User: The target is a RidA family protein from an unclassified Ramlibacter, possibly just one domain of it: MSIEKIQVGNALDVNKRGTTSVPAAAANGLVYTYGITAIDPQKGGVIAGDIETQTRRVLDNLQMALQAAGSSLSQAVYTTVYLRDIRGDYAGFNKAYDDYFGSNPIPRTVVQAVIRSPDARVQIQIVALQGAGKGGQ

The starting binder is a nanobody, numbered sequentially rather than by an antibody scheme: QVQLQESGGGLVQAGGSLRLSCAASGSISKPAFMGWYRQAPGKEREFVAAITLFGTTYYADSVKGRFTISRDNAKNTVYLQMNSLKPEDTAVYYCAVEPLEGRGTVYWGQGTQVTVSS

This is the structural model for those sequences.
């Protein structure tokens, strides 16, 4: 059994910027992402915007990290969501989140946390099923 | 079922430009992913560029600043504008689309050859 470390090829590859984390790892048919914030995938740094804007960026970033691992948001099994201000942002978070998961609901945890990046309103990590690797035909 | 039709490949001199198109047809509502991959002879297929559900664009480091991905939602078409082409960009380019509710199914085009001569 081995653990496959995943690179995306852009600013989502945080380990290339002096951290000890990787965007995702795969083992035993599952993909585990790191806690992704609404970073700009080209420049790095958390984008400006309200909770809906940031949540949509986080979900886009997660799709790409999962795609790099042979997975996707449609194969997500479980999400863990950290909100900086759950009382103020819960409704807006759900509006954006449901644009993706409303038709395919999965288990989730949504809690308030101090997020390391001070501009981040939301951070999400996902466990997903791994597909056939480099895509099928 | 989604069907993909790619166009725009060909032979071009180094420093030149090409624009690839990929039209998706069939029952597709919201794509979670539309993007481009490429495969040079003897190498594994590699990611080039993508545009995701909410319109965020993503680029491989090797093409950043030279390639631009865009989408026409009304036509379900994704484009790859390739500028400042290098011989290293020579490959078969594949369009890939994943529907939002596709359970991880990625549909692939048949590929279009891009050849960049020095």
């Amino acid at each position: 059994m081995s653990i496959e470390k995943i690179q995306v090829g852009n600013a989502l590859d945080v380990n290339k910027r002096g951290t000890t984390s990787v965007p995702a790892a795969a083992a035993n048919g599952l993909v585990y992402t790191y806690g992704i914030t609404a970073i700009d995938p080209q420049k790095g740094g958390v984008i400006a915007g309200d909770i809906e804007t940031q949540t949509r960026r986080v979900l886009d970033n997660l799709q790409m990290a999962l795609q790099a691992a042979g997975s996707s948001l449609s194969q997500a099994v479980y999400t863990t969501v950290y909100l900086r201000d759950i009382r103020g942002d819960y409704a807006g978070f759900n509006k954006a989140y449901d644009d993706y998961f409303g038709s395919n609901p999965i288990p989730r945890t949504v809690v308030q946390a101090v997020i390391r990046s001070p501009d981040a309103r939301v951070q999400i990590q996902i466990v997903a099923l791994q597909g056939a690797g480099k895509g099928g035909q | 079922q989604v069907q993909l039709q790619e166009s725009g490949g060909g032979l071009v001199q180094a420093g030149g430009s090409l624009r690839l198109s990929c039209a998706a047809s069939g029952s597709i509502s919201k794509p979670a992913f539309m993007g481009w991959y490429r495969q040079a002879p003897g190498k594994e297929r590699e990611f080039v560029a993508a545009i995701t559900l909410f319109g965020t664009t993503y680029y491989a480091d090797s093409v950043k600043g030279r390639f631009t991905i865009s989408r026409d939602n009304a036509k379900n078409t994704v484009y790859l504008q390739m500028n400042s082409l290098k011989p290293e960009d020579t490959a078969v380019y594949y369009c890939a689309v994943e529907p939002l509710e596709g359970r991880g199914t990625v549909y692939w085009g048949q590929g279009t050859q891009v050849t960049v001569s020095s």

Where does it sit?

Model: Its CDR2 loop lies against the target's helical stretch from R56 to Q67 and the loop carrying P41 and Q42, while CDR3 reaches toward the target's S74 and Y100. All structures and binding effects here are computed, and none is measured.

User: My colleague expects L53I, in the binder's CDR2, to bind more poorly than the starting design. Is that true?

Model: Yes, predicted binding is far weaker. L53 rests against the target's Y100 and hydrogen-bonds through its backbone to the target's D60. With isoleucine, no reliable pose emerges. Branching closer to the backbone may disturb the loop's fit.

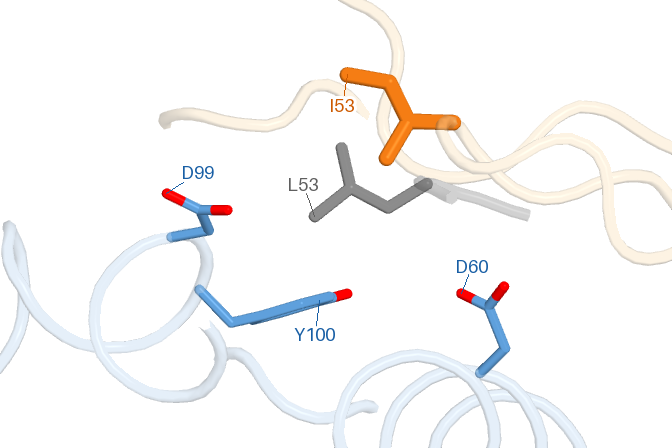
L53I laid onto the earlier pose near target D60, D99 and Y100, with the old side chain gray, the new one orange and target residues blue. These views use one predicted model apiece and draw its polar contacts as dashes; a bond that most other predictions lack is treated as absent in the text.

User: What's the binding verdict on T56S?

Model: Unfavorable: much weaker predicted binding. The binder's T56 nestles against the target's P41, R57 and D60, hydrogen-bonding to the last two. Serine keeps the hydroxyl, yet the complex cannot be placed with confidence, suggesting that threonine's methyl supplies packing or orients that hydroxyl.

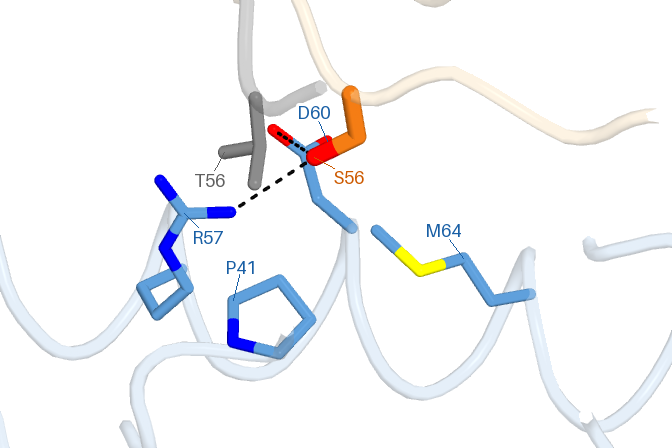
T56S with target P41, R57, D60 and M64.

User: Does Y58L reduce affinity for the target?

Model: Yes, predicted affinity falls sharply. The binder's Y58 lies against the target's P41, D60, N61 and M64, with hydrogen bonds to D60 and N61. Leucine offers neither a ring nor a hydroxyl, which may be why it yields no dependable pose.

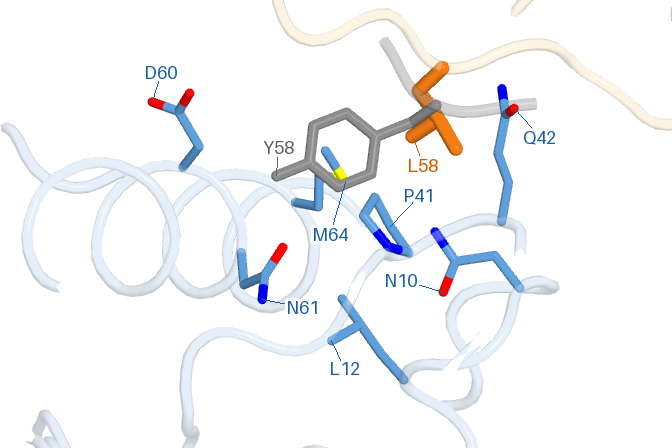
Y58L amid target residues including P41, D60, N61 and M64.

User: So if I introduce G55E, does binding go down?

Model: No, it is predicted to go up, and this design becomes the current lead. Both glycine and glutamate at this CDR2 position only graze the target's D60, so the contacts don't explain the gain.

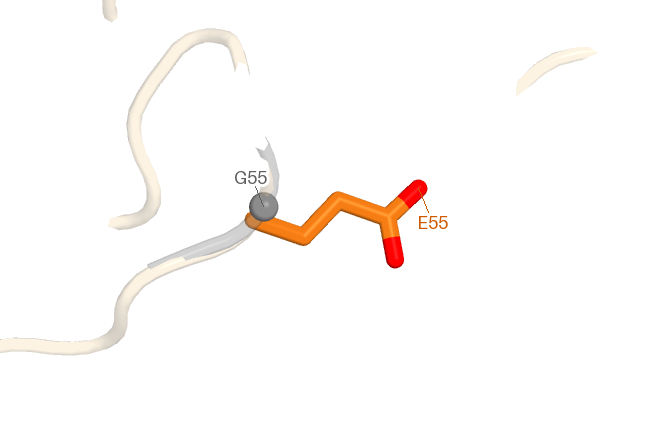
G55E, with no target residue close enough to draw.

User: Is my colleague right that adding T52Y makes it bind more poorly than the current lead?

Model: No, it is predicted to bind more strongly. The binder's T52 touches the target's D60 and Q63 and hydrogen-bonds to D60. Tyrosine trades that bond for one to Q67 and extends the packing to M64, so its ring probably covers more of the helix. The binder's Y58 also shifts from the target's D60 toward G9, N10 and Q42. The current lead now carries G55E and T52Y.

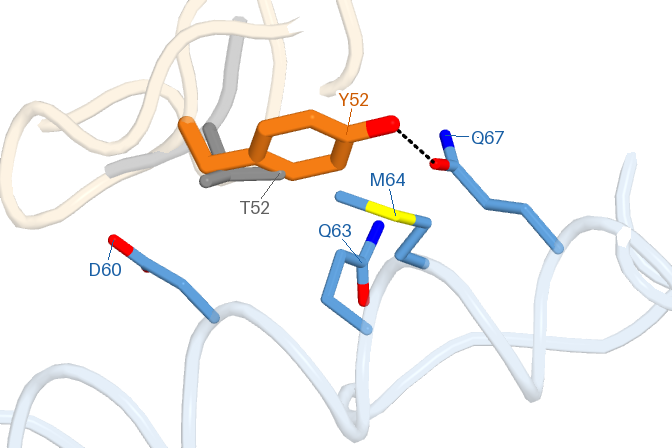
T52Y with target D60, Q63, M64 and Q67.

User: What's the verdict on Y59T?

Model: Indifferent: no real change in predicted binding. Both residues hydrogen-bond to the target's Q42 through the binder's backbone, so the ring seems dispensable. The current lead keeps Y59.

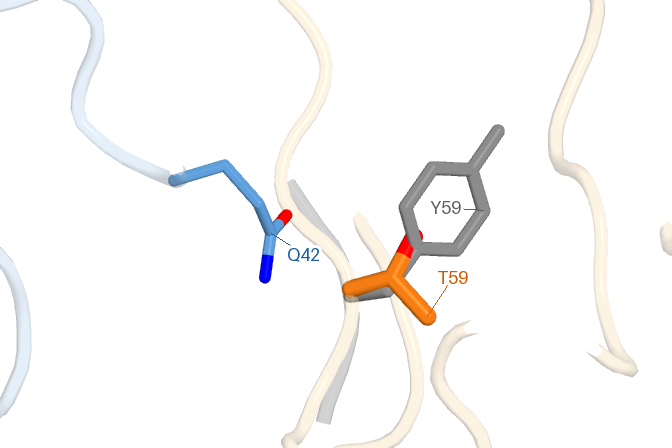
Y59T with target Q42.

User: Does G102Y, in CDR3, reduce affinity?

Model: Yes, computed affinity decreases, so it is left out. Glycine just brushes the target's S74, and tyrosine finds no lasting partner. The binder's neighboring R103 loses its backbone bond to S74, though it gains bonds to the target's Y100 and S103. The loop may need glycine's flexibility.

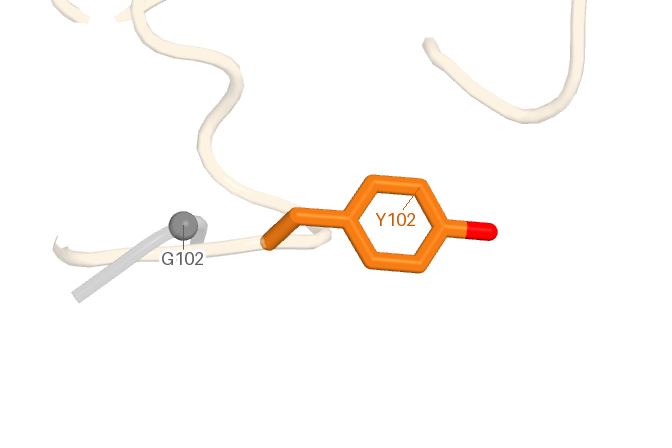
G102Y, with no target residue close enough to draw.

User: If I introduce V106L, does binding go down?

Model: No, it holds steady in the prediction. At this CDR3 position valine skims the target's G133 and leucine skims its Q67, so neither offers much contact. The current lead is unchanged.

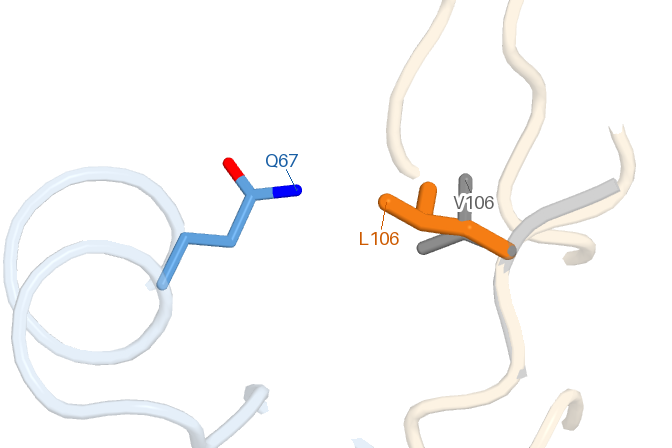
V106L with target Q67.

User: My colleague thinks G104F binds more poorly than the current lead. Does it?

Model: No, predicted binding is comparable, and G104 stays. Phenylalanine adds packing against the target's Q67, G70, S71, S72 and A132, keeps the backbone bond to G133 and swaps one to S74 for one to Q75. The binder's R103 also loses its bond to the target's S74, which may offset the added packing.

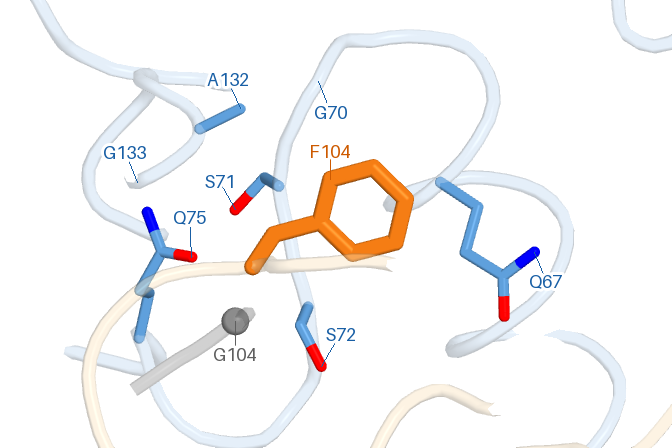
G104F amid target residues including Q67, S72, Q75 and G133.

User: What's the verdict on F54Y together with Y59T?

Model: Unfavorable: weaker predicted binding, so neither is kept. Like phenylalanine, the binder's Y54 lies against the target's R56, L59, D60 and D99, and it adds a hydrogen bond to the backbone of A96. The binder's T59 still holds the target's Q42, but R103 loses its backbone bond to the target's S74. Y59T alone is neutral, which points to F54Y or the combination.

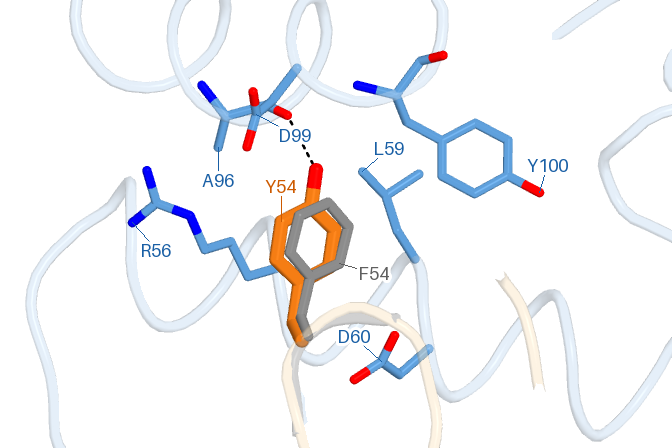
F54Y amid target residues including R56, D60, A96 and D99.

User: Do Y52N and V106T together reduce affinity?

Model: Yes, predicted affinity drops steeply, with no trustworthy pose. Asparagine cannot match the reach of the binder's Y52 across the target's D60, Q63, M64 and Q67. Since V106 has little contact to lose, position 52 is the likelier cause, though the pair doesn't isolate it.

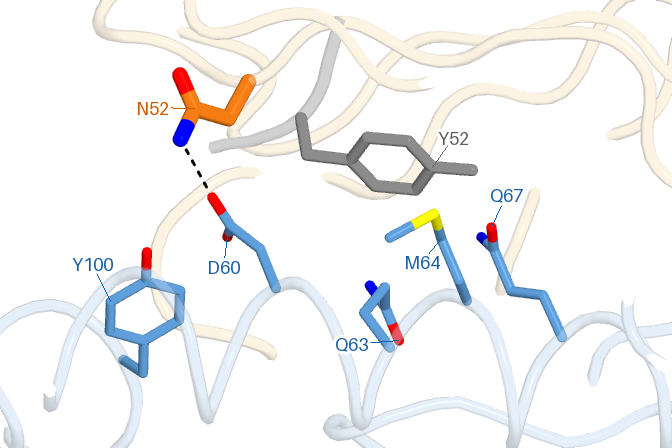
Y52N with target D60, Q63, M64, Q67 and Y100.

User: So if I introduce F54Y and V106L, does binding go down?

Model: No, it is predicted to go up, and both join the current lead. The binder's Y54 keeps phenylalanine's packing on the target's R56, L59 and D60, and now hydrogen-bonds to D99. L106 only grazes the target's G135 and G136. Elsewhere, the binder's K30 gains a salt bridge to the target's D99 and T105 settles against the target's G133 and K134, while bonds to its G9 and S74 are lost. V106L alone is neutral and F54Y fares worse with Y59T, so the benefit may depend on the pairing.

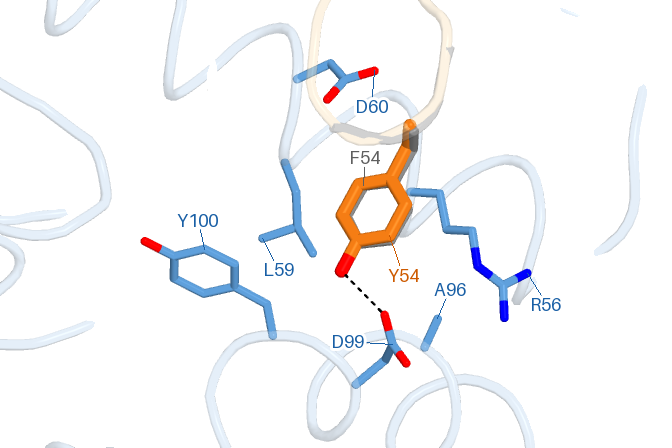
F54Y amid target residues including R56, L59, D60 and D99.

User: Is it true, as my colleague thinks, that Y59P binds more poorly than the current lead?

Model: Yes, far more poorly in the prediction. Proline touches the target's Q42 but loses the backbone hydrogen bond that tyrosine and threonine both make. Its missing amide hydrogen and rigid ring plausibly disrupt this stretch. The binder's K30 and E55 also lose their links to the target's D99 and D60, respectively.

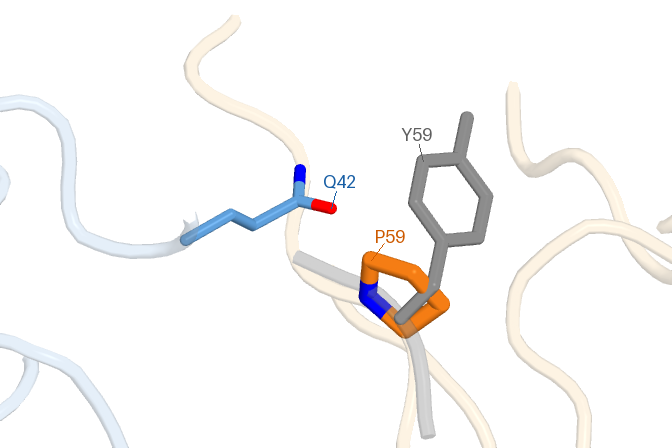
Y59P with target Q42.

User: What's the verdict on Y54E with L100H?

Model: Unfavorable: much weaker predicted binding, and no convincing pose. Glutamate replaces the binder's ring with a negative charge near the target's acidic D60 and D99. Histidine makes the binder's L100, which leans on the target's Y100, more polar. Either could be responsible.

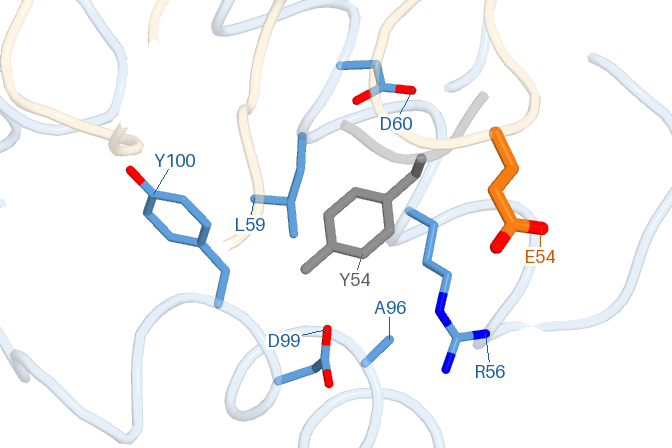
Y54E laid onto the earlier pose, amid target residues including R56, D60 and D99.

User: Does E55D with Y58N reduce affinity?

Model: Yes, modelled affinity decreases, so neither is kept. The binder's D55 retains the backbone bond that E55 now makes to the target's D60. N58 hydrogen-bonds to the target's N10 and Q42 and touches M64, but gives up tyrosine's packing on N10, P41 and Q42. The binder's Y59 and K64 also release the target's Q42. Losing the ring may be the cost, as with Y58L, but E55D could contribute.

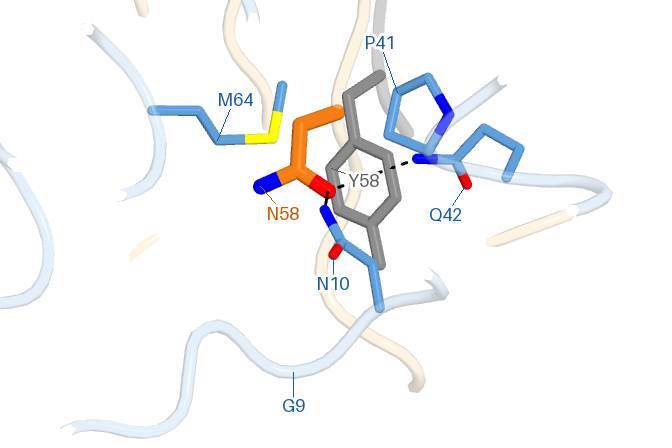
Y58N with target G9, N10, P41, Q42 and M64.

User: If I introduce Y59R, does binding go down?

Model: No, it is expected to hold steady. Arginine preserves the backbone bond to the target's Q42, again suggesting that the main chain matters most here. The binder's T105 and W108 lose some packing without evident cost, and the current lead stands.

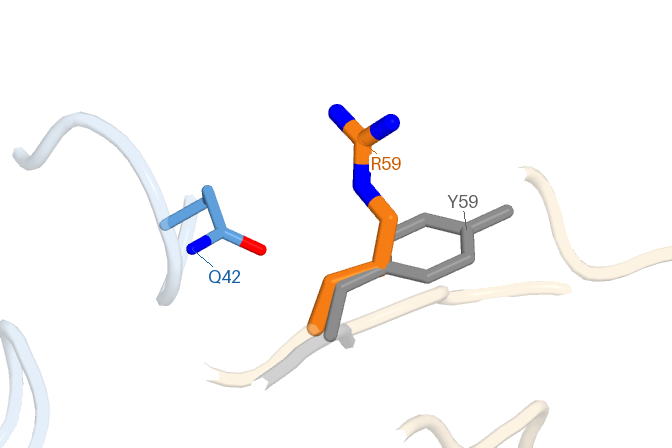
Y59R with target Q42.

User: My colleague expects R103T with L106G to bind more poorly than the current lead. Is that so?

Model: Yes, predicted binding is far weaker. The binder's R103 makes backbone bonds to the target's S74 and G133, whereas threonine merely brushes S74 and Q75. G106, like leucine, makes only glancing contact. The binder's K30 salt bridge and some Y54 packing vanish too, suggesting a wider shift that cannot be pinned on either mutation.

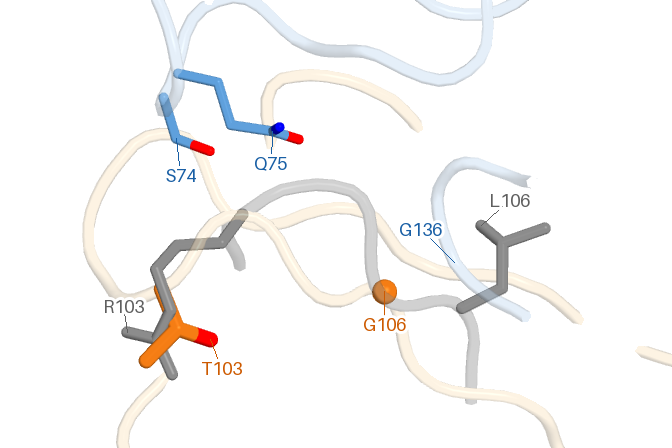
R103T and L106G with target S74, Q75 and G136.

User: Which design comes out best?

Model: The one carrying T52Y, F54Y, G55E and V106L. It has a confidently modelled interface and is predicted to bind far better than the start: QVQLQESGGGLVQAGGSLRLSCAASGSISKPAFMGWYRQAPGKEREFVAAIYLYETTYYADSVKGRFTISRDNAKNTVYLQMNSLKPEDTAVYYCAVEPLEGRGTLYWGQGTQVTVSS

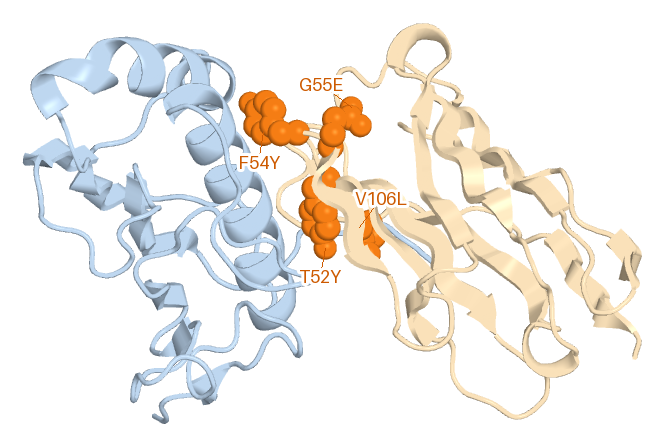
The final complex, with the target pale blue, the binder pale orange and side chains that differ from the start as orange spheres.

User: What does this target want from a binder?

Model: The predictions favor a CDR2 that surrounds the target's D60 with backbone hydrogen bonds and close packing. On the binder, that means tyrosine at 52 along the helix, leucine at 53 against the target's Y100, an aromatic ring at 54, threonine at 56 and tyrosine at 58 by the target's P41. Glutamate is favored over glycine at 55, for unclear reasons, and tyrosine at 54 is favored only alongside L106. Position 59 accepts varied side chains that preserve its backbone bond to the target's Q42.

Further support comes from the binder's K30 pairing with the target's D99, and from R103 and T105 holding the target's loop around G133. Extra bulk at binder position 104 brings no predicted gain.

The predictions argue against L53I, T56S and Y58L, conservative as they look, and against proline at 59 or tyrosine at 102. Asparagine at 52 or 58, glutamate at 54, histidine at 100, threonine at 103 and glycine at 106 are also suspect, though each appears only alongside another mutation.